Side-chain swaps in a minibinder against bacterial calpastatin

The target is bacterial calpastatin, with the sequence: MPQPPNLQRFLDAQQRDYATALSEIRAGRKRSHWMWYIFPQVQGLGYSETARFYAIQNRQEAEAYLQHPVLGPRLREISAALLTLADTDATHIMGSPDDLKLRSSMTLFAALEGADPVFQRVLDKFFGGEPDKKTLQLLRQHP

The starting minibinder has the sequence: MELVERFAGMSPEEQLEELREYLDDEDFEFLKQMSEDMTEEEQEKYYEEVWESIDEELEREFR

The predicted pose of the binder on its target:
């Protein structure tokens, strides 16, 4: 029996961790490990099994993620939560290199046609509007 | 404090290698990969921010 697409891995992980991730972001400090599946990134950036397992394979999967009735609203919600913080220092909020993972994730989703403006607003607030060039390069290679 | 002064005197390449001791392998390789597209000036600024974050955490651990 065929199974639905790759997105189940995100639902499984987030059933466990989403509420914690949202709470930590609203408090202004990431304190536990959830980065790879709460702020997903394009394939090609990480090398570990975990990074590859949660990687977004291409533009079509990123679009499916945002259109997903659970995953899309969650990503928008937690991204908007970052915008509520007075703190503008992503390294302070996320730690390193999770701050760079945040930039990569927001770049991926901001690059999609019709993207929610929240993702670019996160880039503007924390990264001077500068996208992750490596993410954009990888997206061009796998349109 | 001695580590902080040594770190500030390093080249960006040396700073990156020093950070290896404070990050797990996955995080180190991500940092290295992402920093490849930074200018030397950008690397210096970012690695100092990373070091300050690590140093702050170490100070809290010893209080």
């Amino acid at each position: 029996m065929p199974q639905p697409p790759n997105l189940q891995r995100f639902l499984d992980a987030q059933q466990r961790d989403y509420a914690t991730a949202l709470s930590e972001i609203r408090a202004g400090r990431k304190r536990s490990h959830w980065m790879w599946y709460i702020f997903p990134q394009v394939q090609g950036l990480g090398y570990s099994e975990t990074a590859r397992f949660y990687a977004i394979q291409n533009r079509q999967e990123a679009e499916a993620y945002l259109q997903h009735p659970v995953l899309g609203p969650r990503l928008r919600e937690i991204s908007a939560a970052l915008l509520t913080l007075a703190d503008t220092d992503a390294t302070h909020i996320m730690g390193s290199p999770d701050d760079l993972k945040l930039r990569s994730s927001m770049t991926l989703f901001a690059a999609l046609e019709g993207a929610d403006p929240v993702f670019q607003r996160v880039l503007d607030k924390f990264f001077g509007g500068e996208p992750d060039k490596k993410t954009l390069q990888l997206l061009r290679q796998h349109p | 404090m001695e580590l902080v002064e040594r770190f500030a005197g390093m080249s960006p390449e040396e700073q990156l290698e020093e950070l290896r001791e404070y990050l797990d392998d996955e995080d180190f390789e991500f940092l290295k990969q992402m920093s490849e597209d930074m200018t030397e000036e950008e690397q210096e600024k970012y690695y100092e921010e990373v070091w300050e974050s690590i140093d702050e955490e170490l100070e809290r651990e010893f209080r």

Nothing here was tested at the bench; all structures and all effects on binding are computed predictions.

With aspartate in place of its Glu36, the binder is expected to bind less tightly. Glu36, in the binder's third helix, forms a salt bridge with target Lys134. Aspartate keeps the charge but holds no lasting contact, probably because it is too short, and binder Gln33 also stops resting against that lysine. The starting sequence remains the running best.

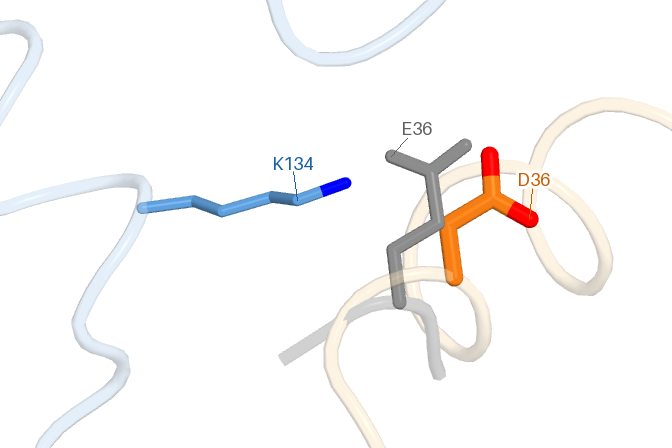
Aspartate in place of binder Glu36 near target Lys134, with the old side chain gray, the new one orange and the target blue. Only one of the repeated predictions is pictured each time, with dashes for its possible hydrogen bonds; some don't hold up in repeat predictions, and the text doesn't count them.

Methionine in place of binder Phe30 is predicted to weaken binding greatly. The phenyl ring, also on the third helix, sits among target Trp36, Leu45, Pro97, Leu100 and Lys101. With methionine, the binder cannot be placed reliably. This largely nonpolar pocket seems to need a broad, rigid ring more than a flexible chain, and Phe30 stays.

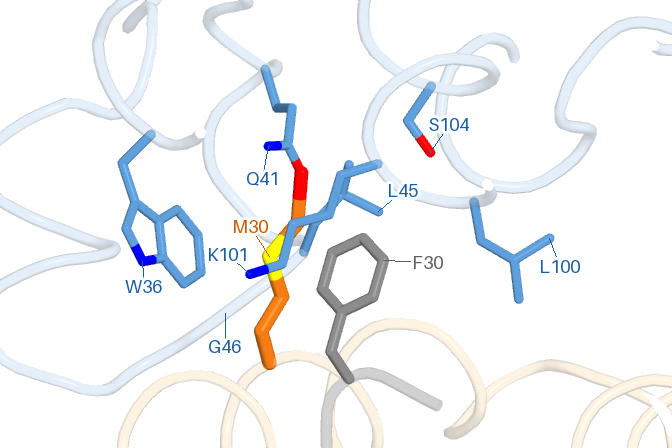
Methionine in place of binder Phe30, with target Trp36, Leu45, Leu100 and Lys101.

Should the binder carry asparagine in place of Asp27, its predicted affinity holds about steady. Asp27 lies against target Pro97 and pairs with Lys101, but is also near the like-charged Asp98. Asparagine keeps the proline contact and hydrogen-bonds to the lysine, while binder Gln33 loses its backbone hydrogen bond to target Lys134. Lost attraction and relieved repulsion may roughly cancel. The swap is not adopted.

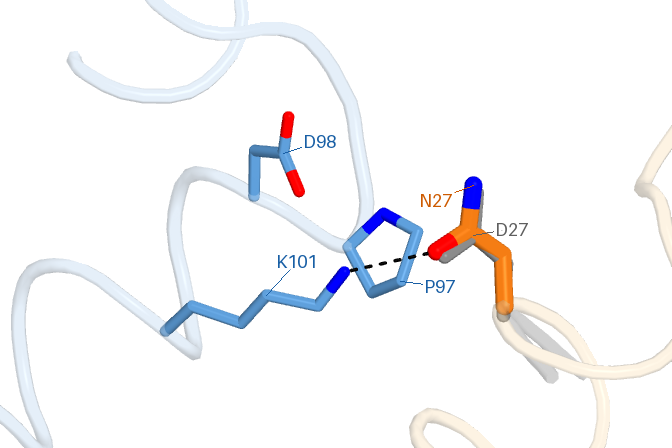
Asparagine in place of binder Asp27, with target Pro97, Asp98 and Lys101.

With glutamate in place of Phe30, the binder is expected to bind far less tightly. The ring's contacts give way to an uncertain binding arrangement. Although target Lys101 is close, a carboxylate is probably a poor occupant of a pocket lined by tryptophan, leucine and proline, where it would have to shed water. The running best is unchanged.

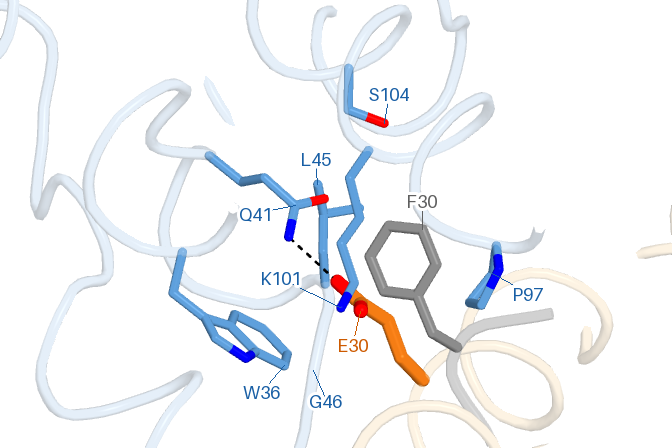
Glutamate in place of binder Phe30, with target Trp36, Leu45, Pro97 and Lys101.

The modelled effect of glutamine in place of binder Val50 is to weaken binding. Valine, in the fourth helix, rests against Ser96 in a target loop. The glutamine design has no dependable placement, so its contacts cannot be read, but a longer, polar side chain may fit this spot poorly. Valine is retained.

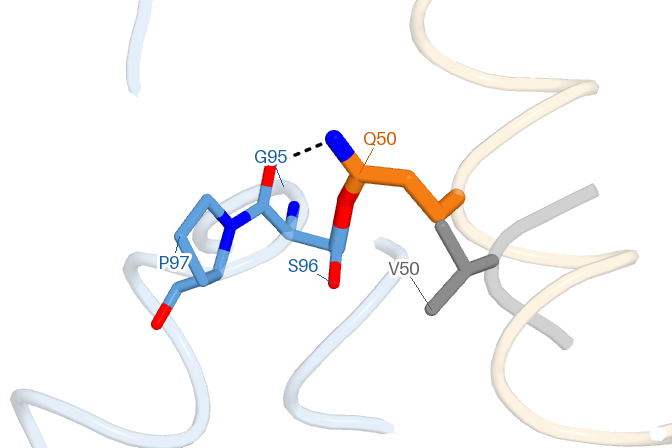
Glutamine in place of binder Val50, with target Gly95, Ser96 and Pro97.

If the binder takes threonine in place of Tyr46, its computed affinity rises. The tyrosine, on the fourth helix, hydrogen-bonds to target Ser96 and Asp99 and lies against Asp99 and Leu100; threonine only grazes Leu100. Binder Ser53 now meets target Ser96 and hydrogen-bonds to its backbone, and binder Glu26 moves its hydrogen bond from target Ser48 to Thr50. Binder Phe30 loses touch with target Trp36, and binder Gln33 loses its backbone bond to target Lys134. Removing the bulky ring may let the helix settle better against the target loop. This design becomes the running best.

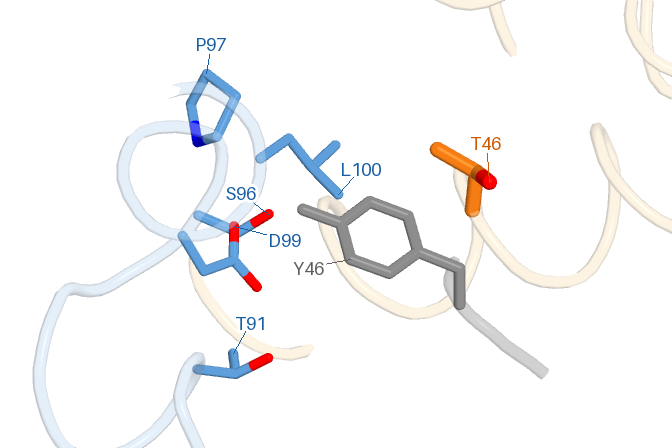
Threonine in place of binder Tyr46, with target Ser96, Asp99 and Leu100.

With tyrosine in place of Phe30, the binder is expected to hold the target less tightly. Tyrosine keeps the ring's contacts, reaches target Trp36, and adds hydrogen bonds to target Ser104 and the backbone of Leu100 and Lys101. The richer contacts do not explain the decline, though burying a hydroxyl may cost more than those bonds repay. Phenylalanine stays.

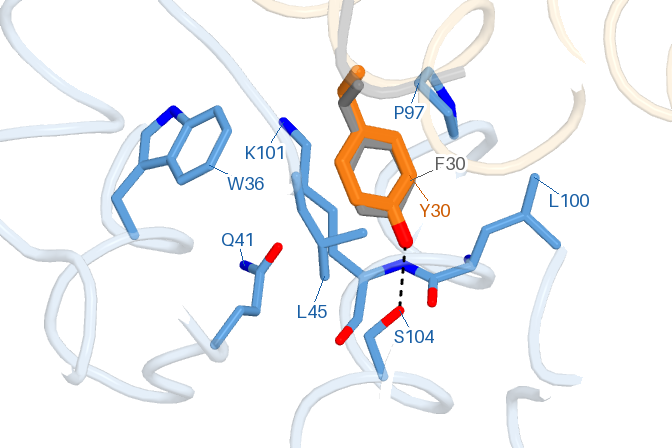
Tyrosine in place of binder Phe30, with target Trp36, Leu100, Lys101 and Ser104.

Asparagine in place of binder Asp37 is predicted to weaken binding. In the running best, this residue in the loop after the third helix forms a salt bridge with target Lys134. Asparagine rests against the lysine and hydrogen-bonds to target Gln137, while binder Met34 shifts from target Leu100 to Asp132. A neutral hydrogen bond apparently does not replace the charge pair, and the swap is dropped.

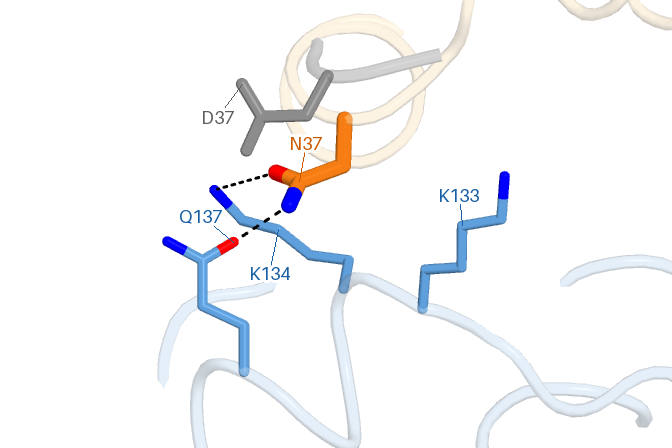
Asparagine in place of binder Asp37, with target Lys133, Lys134 and Gln137.

Should the binder carry histidine in place of Asp37, its predicted affinity falls sharply. Histidine touches and hydrogen-bonds to target Lys134, but the salt bridge is gone. Binder Glu29 and Met34 leave target Tyr47 and Leu100, respectively, although binder Phe30 gains target Trp36 and binder Ser53 gains target Gly95. The ring's bulk may compound the loss of charge. Asp37 is kept.

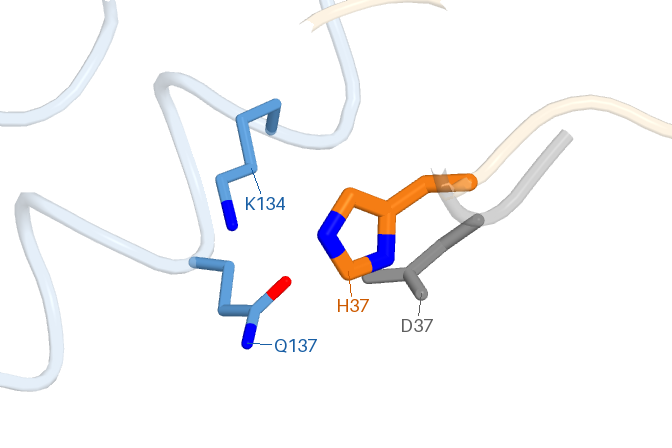
Histidine in place of binder Asp37, with target Lys134 and Gln137.

With tyrosine in place of Val50, the binder is expected to bind much more weakly. Where valine fits against target Ser96, tyrosine leaves the complex without a trustworthy arrangement. As with glutamine, the side chain may be too large for the space beside this loop. The running best stands.

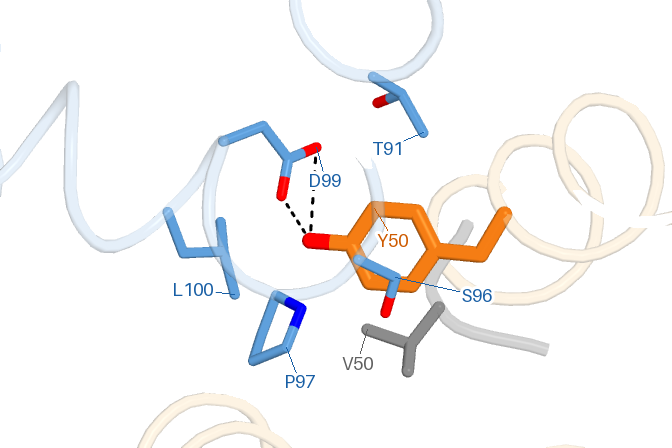
Tyrosine in place of binder Val50, with target Ser96, Pro97, Asp99 and Leu100.

What glutamine in place of binder Asp37 does, in the prediction, is weaken binding. The salt bridge to target Lys134 dwindles to a glancing contact. Binder Glu26 loses its hydrogen bond to target Trp36, and binder Glu29 and Met34 again leave target Tyr47 and Leu100. A new salt bridge from binder Glu56 to target Arg29 appears not to compensate, and the swap is set aside.

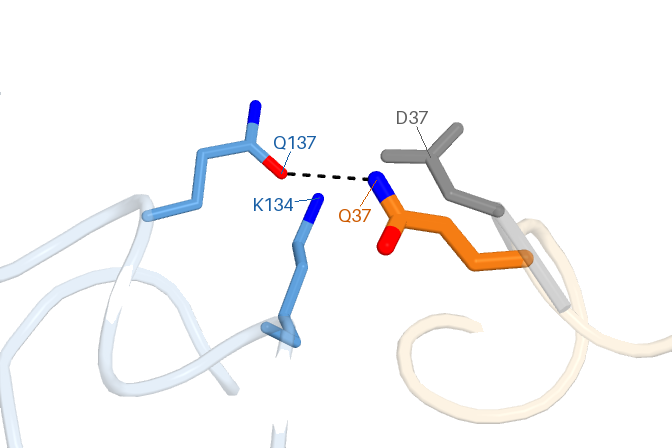
Glutamine in place of binder Asp37, with target Lys134 and Gln137.

If the binder has aspartate in place of Glu29, its modelled affinity rises. Glutamate, on the third helix, lies against target Tyr47. Aspartate sits against Gly46 and hydrogen-bonds to the backbone of Tyr47 and Ser48 in the same target loop. The shorter side chain seems to put its carboxylate where the loop's amides can reach it, outweighing the loss of binder Glu26's hydrogen bond to target Trp36. The running best now carries Asp29 and Thr46.

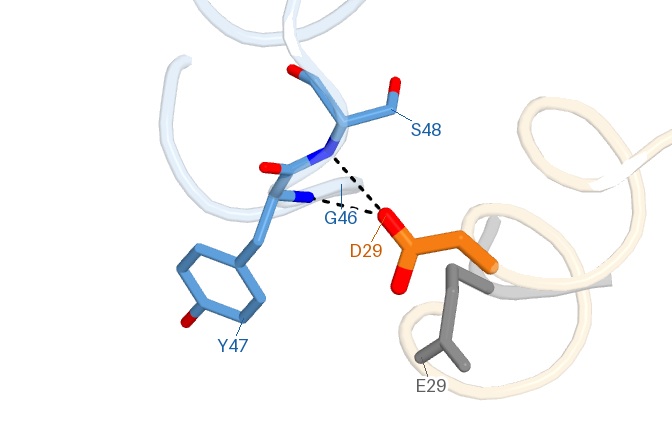
Aspartate in place of binder Glu29, with target Gly46, Tyr47 and Ser48.

With serine in place of Val50, the binder is expected to bind far less tightly. Valine's contact with target Ser96 again gives way to an unreliable placement. Serine is small, so excess bulk cannot account for every loss here; the position seems to need valine's compact, nonpolar shape. Valine stays.

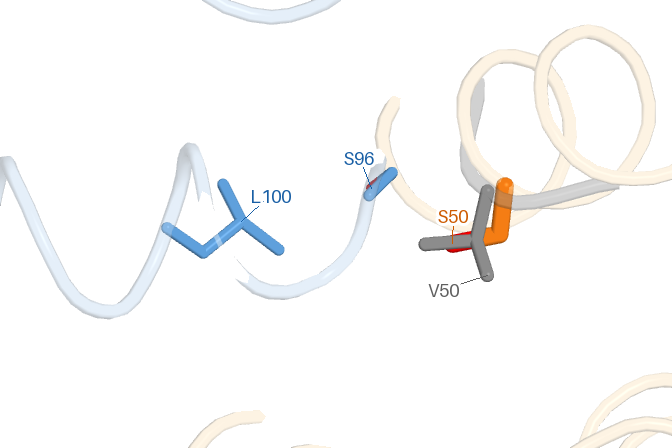
Serine in place of binder Val50, laid onto the earlier design's pose, with target Ser96 and Leu100.

Tyrosine in place of binder Leu31 is predicted to weaken binding greatly. The leucine, in the third helix, only brushes target Leu100, yet the tyrosine design cannot be positioned with confidence. So slight a contact does not explain the loss, though the ring might crowd the interface or the binder's own helices. Leucine is retained.

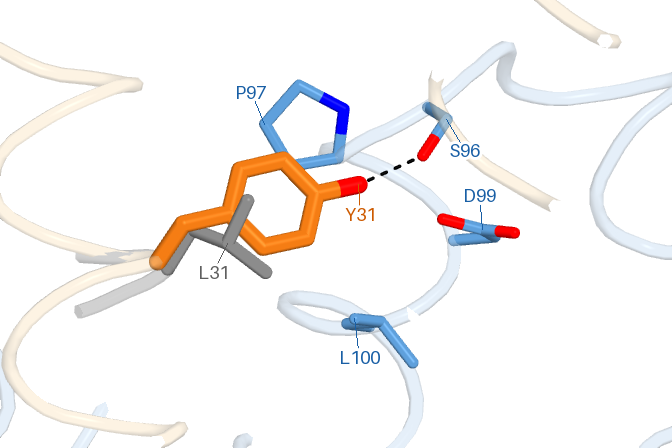
Tyrosine in place of binder Leu31, with target Ser96, Pro97, Asp99 and Leu100.

Should the binder carry proline in place of Glu36, its predicted affinity drops steeply. The salt bridge with target Lys134 disappears with no lasting contact to replace it, and binder Glu42 loses its bridge to target Lys133. Binder Glu26, Asp29 and Met34 gain contacts with target Trp36, Tyr47 and Lys134, respectively, but these seem insufficient. Besides removing the charge, proline may distort the end of the helix. Glu36 stays.

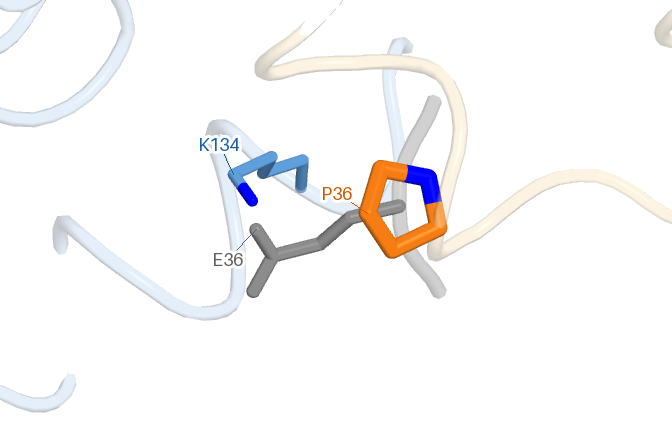
Proline in place of binder Glu36, with target Lys134.

With valine in place of Asp37, the binder is expected to bind less tightly. Valine lies against target Lys134 and its backbone hydrogen-bonds to target Lys133, while binder Met34 gains target Asp132. Like the other replacements here, it gives up the salt bridge, which suggests that the negative charge matters. The running best is unchanged.

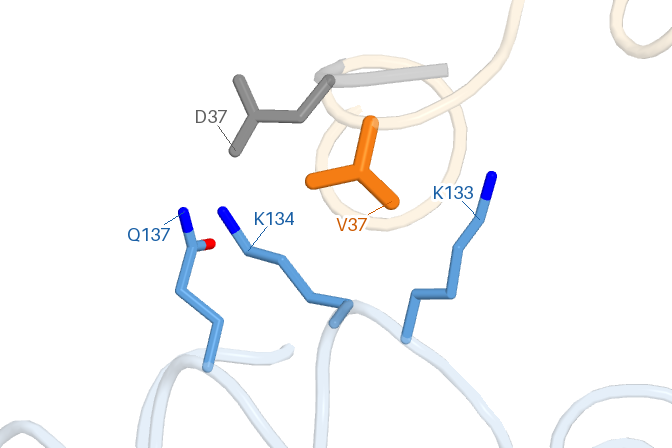
Valine in place of binder Asp37, with target Lys133, Lys134 and Gln137.

Together, aspartate in place of binder Glu26 and threonine in place of binder Asp29 are predicted to weaken binding. Asp26 keeps glutamate's contacts with target Trp36, Ser48 and Thr50 and adds a hydrogen bond to Ser48. Thr29 merely skims the target loop, losing aspartate's bonds to its backbone. Binder Gln33 and Glu42 let go of target Leu45 and Lys133, while binder Met34 and Val50 gain target Asp132 and Pro97. The lost backbone bonds are a plausible cause, but neither swap is tested alone, and neither is kept.

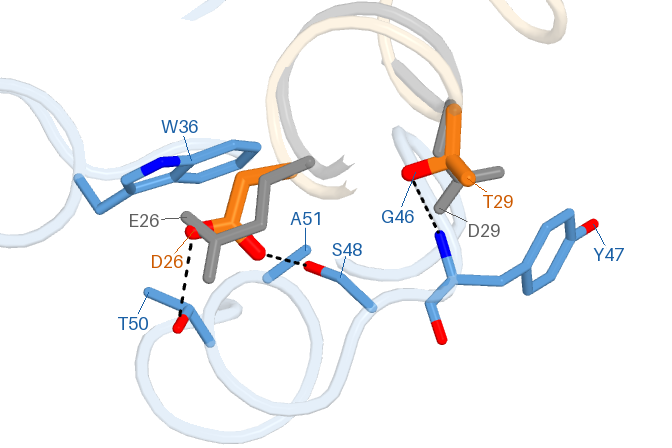
Aspartate in place of binder Glu26 and threonine in place of binder Asp29, with target Trp36, Gly46, Tyr47, Ser48 and Thr50.

If the binder carries both glutamate in place of Asp25 and lysine in place of Glu49, its computed affinity rises. Position 25 makes no persistent target contact before or after. On the fourth helix, Glu49 scarcely reaches target Ser96, whereas Lys49 lies against target Thr91 and forms a salt bridge with Asp99. Binder Asp29 also gains contact with target Tyr47. A positive charge plausibly suits this acidic patch, but the gain belongs to the pair, and both swaps enter the running best.

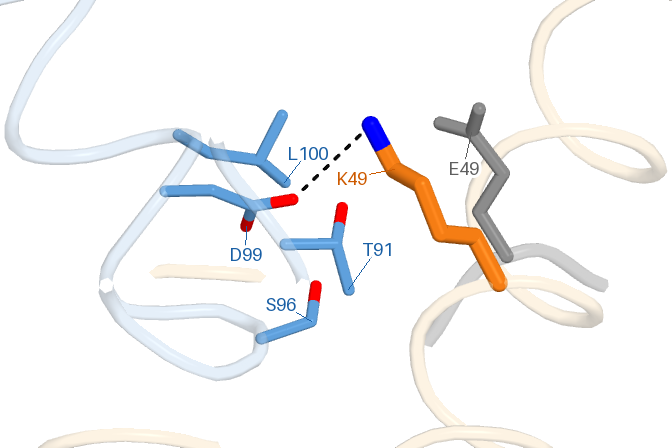
Lysine in place of binder Glu49, with target Thr91, Ser96, Asp99 and Leu100.

With valine in place of Ile54, the binder is expected to bind about as tightly. Neither side chain at this fourth-helix position keeps contact with the target. Binder Lys49 loses its salt bridge to target Asp99, which cautions against resting too much on that bridge. The swap is not adopted.

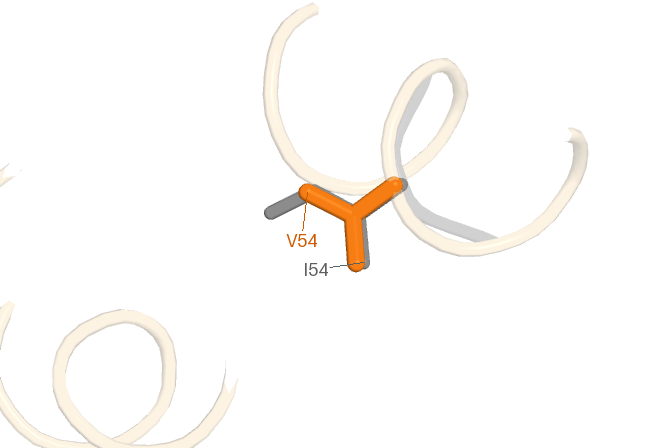
Valine in place of binder Ile54, with no target residue close enough to be drawn.

The best design overall carries Glu25, Asp29, Thr46 and Lys49, has a confidently modelled interface, and is predicted to bind far more tightly than the start.

Its sequence is: MELVERFAGMSPEEQLEELREYLDEEDFDFLKQMSEDMTEEEQEKTYEKVWESIDEELEREFR

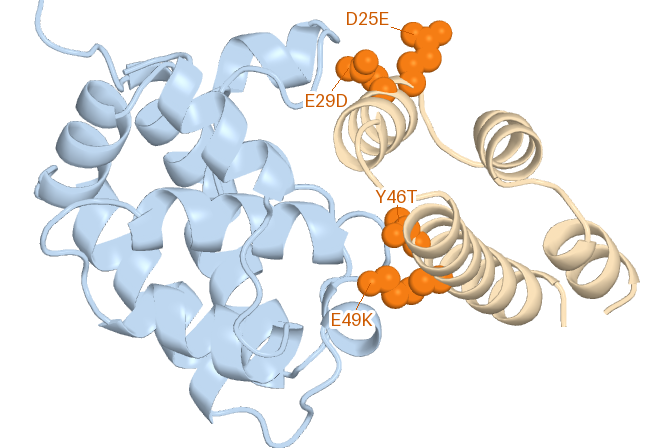
The final complex, with the target pale blue, the binder pale orange and the side chains that differ from the start as orange spheres.

Against this target, the predictions favor a binder whose third helix sets Phe30 into the pocket of target Trp36, Leu45, Pro97, Leu100 and Lys101; flexible, charged and hydroxyl-bearing replacements all fare worse. They favor aspartate at binder position 29, bonding to the backbone of target Tyr47 and Ser48, and the acidic pair of binder Glu36 and Asp37 facing target Lys134. Binder Glu26 lies against target Trp36, Ser48 and Thr50, while binder position 27 accepts aspartate or asparagine.

Along the binder's fourth helix, the predictions favor compact, nonpolar Val50 against target Ser96, with binder Ser53 bonding to that residue's backbone, and threonine over tyrosine at position 46. Lysine at binder position 49, near target Asp99, is favored with the caveat that it arrives alongside Glu25. The changes to avoid in the binder are tyrosine at 31 or 50, polar side chains at 50, a shorter acid or proline at 36, and loss of the charge at 37, even when the replacement offers new hydrogen bonds.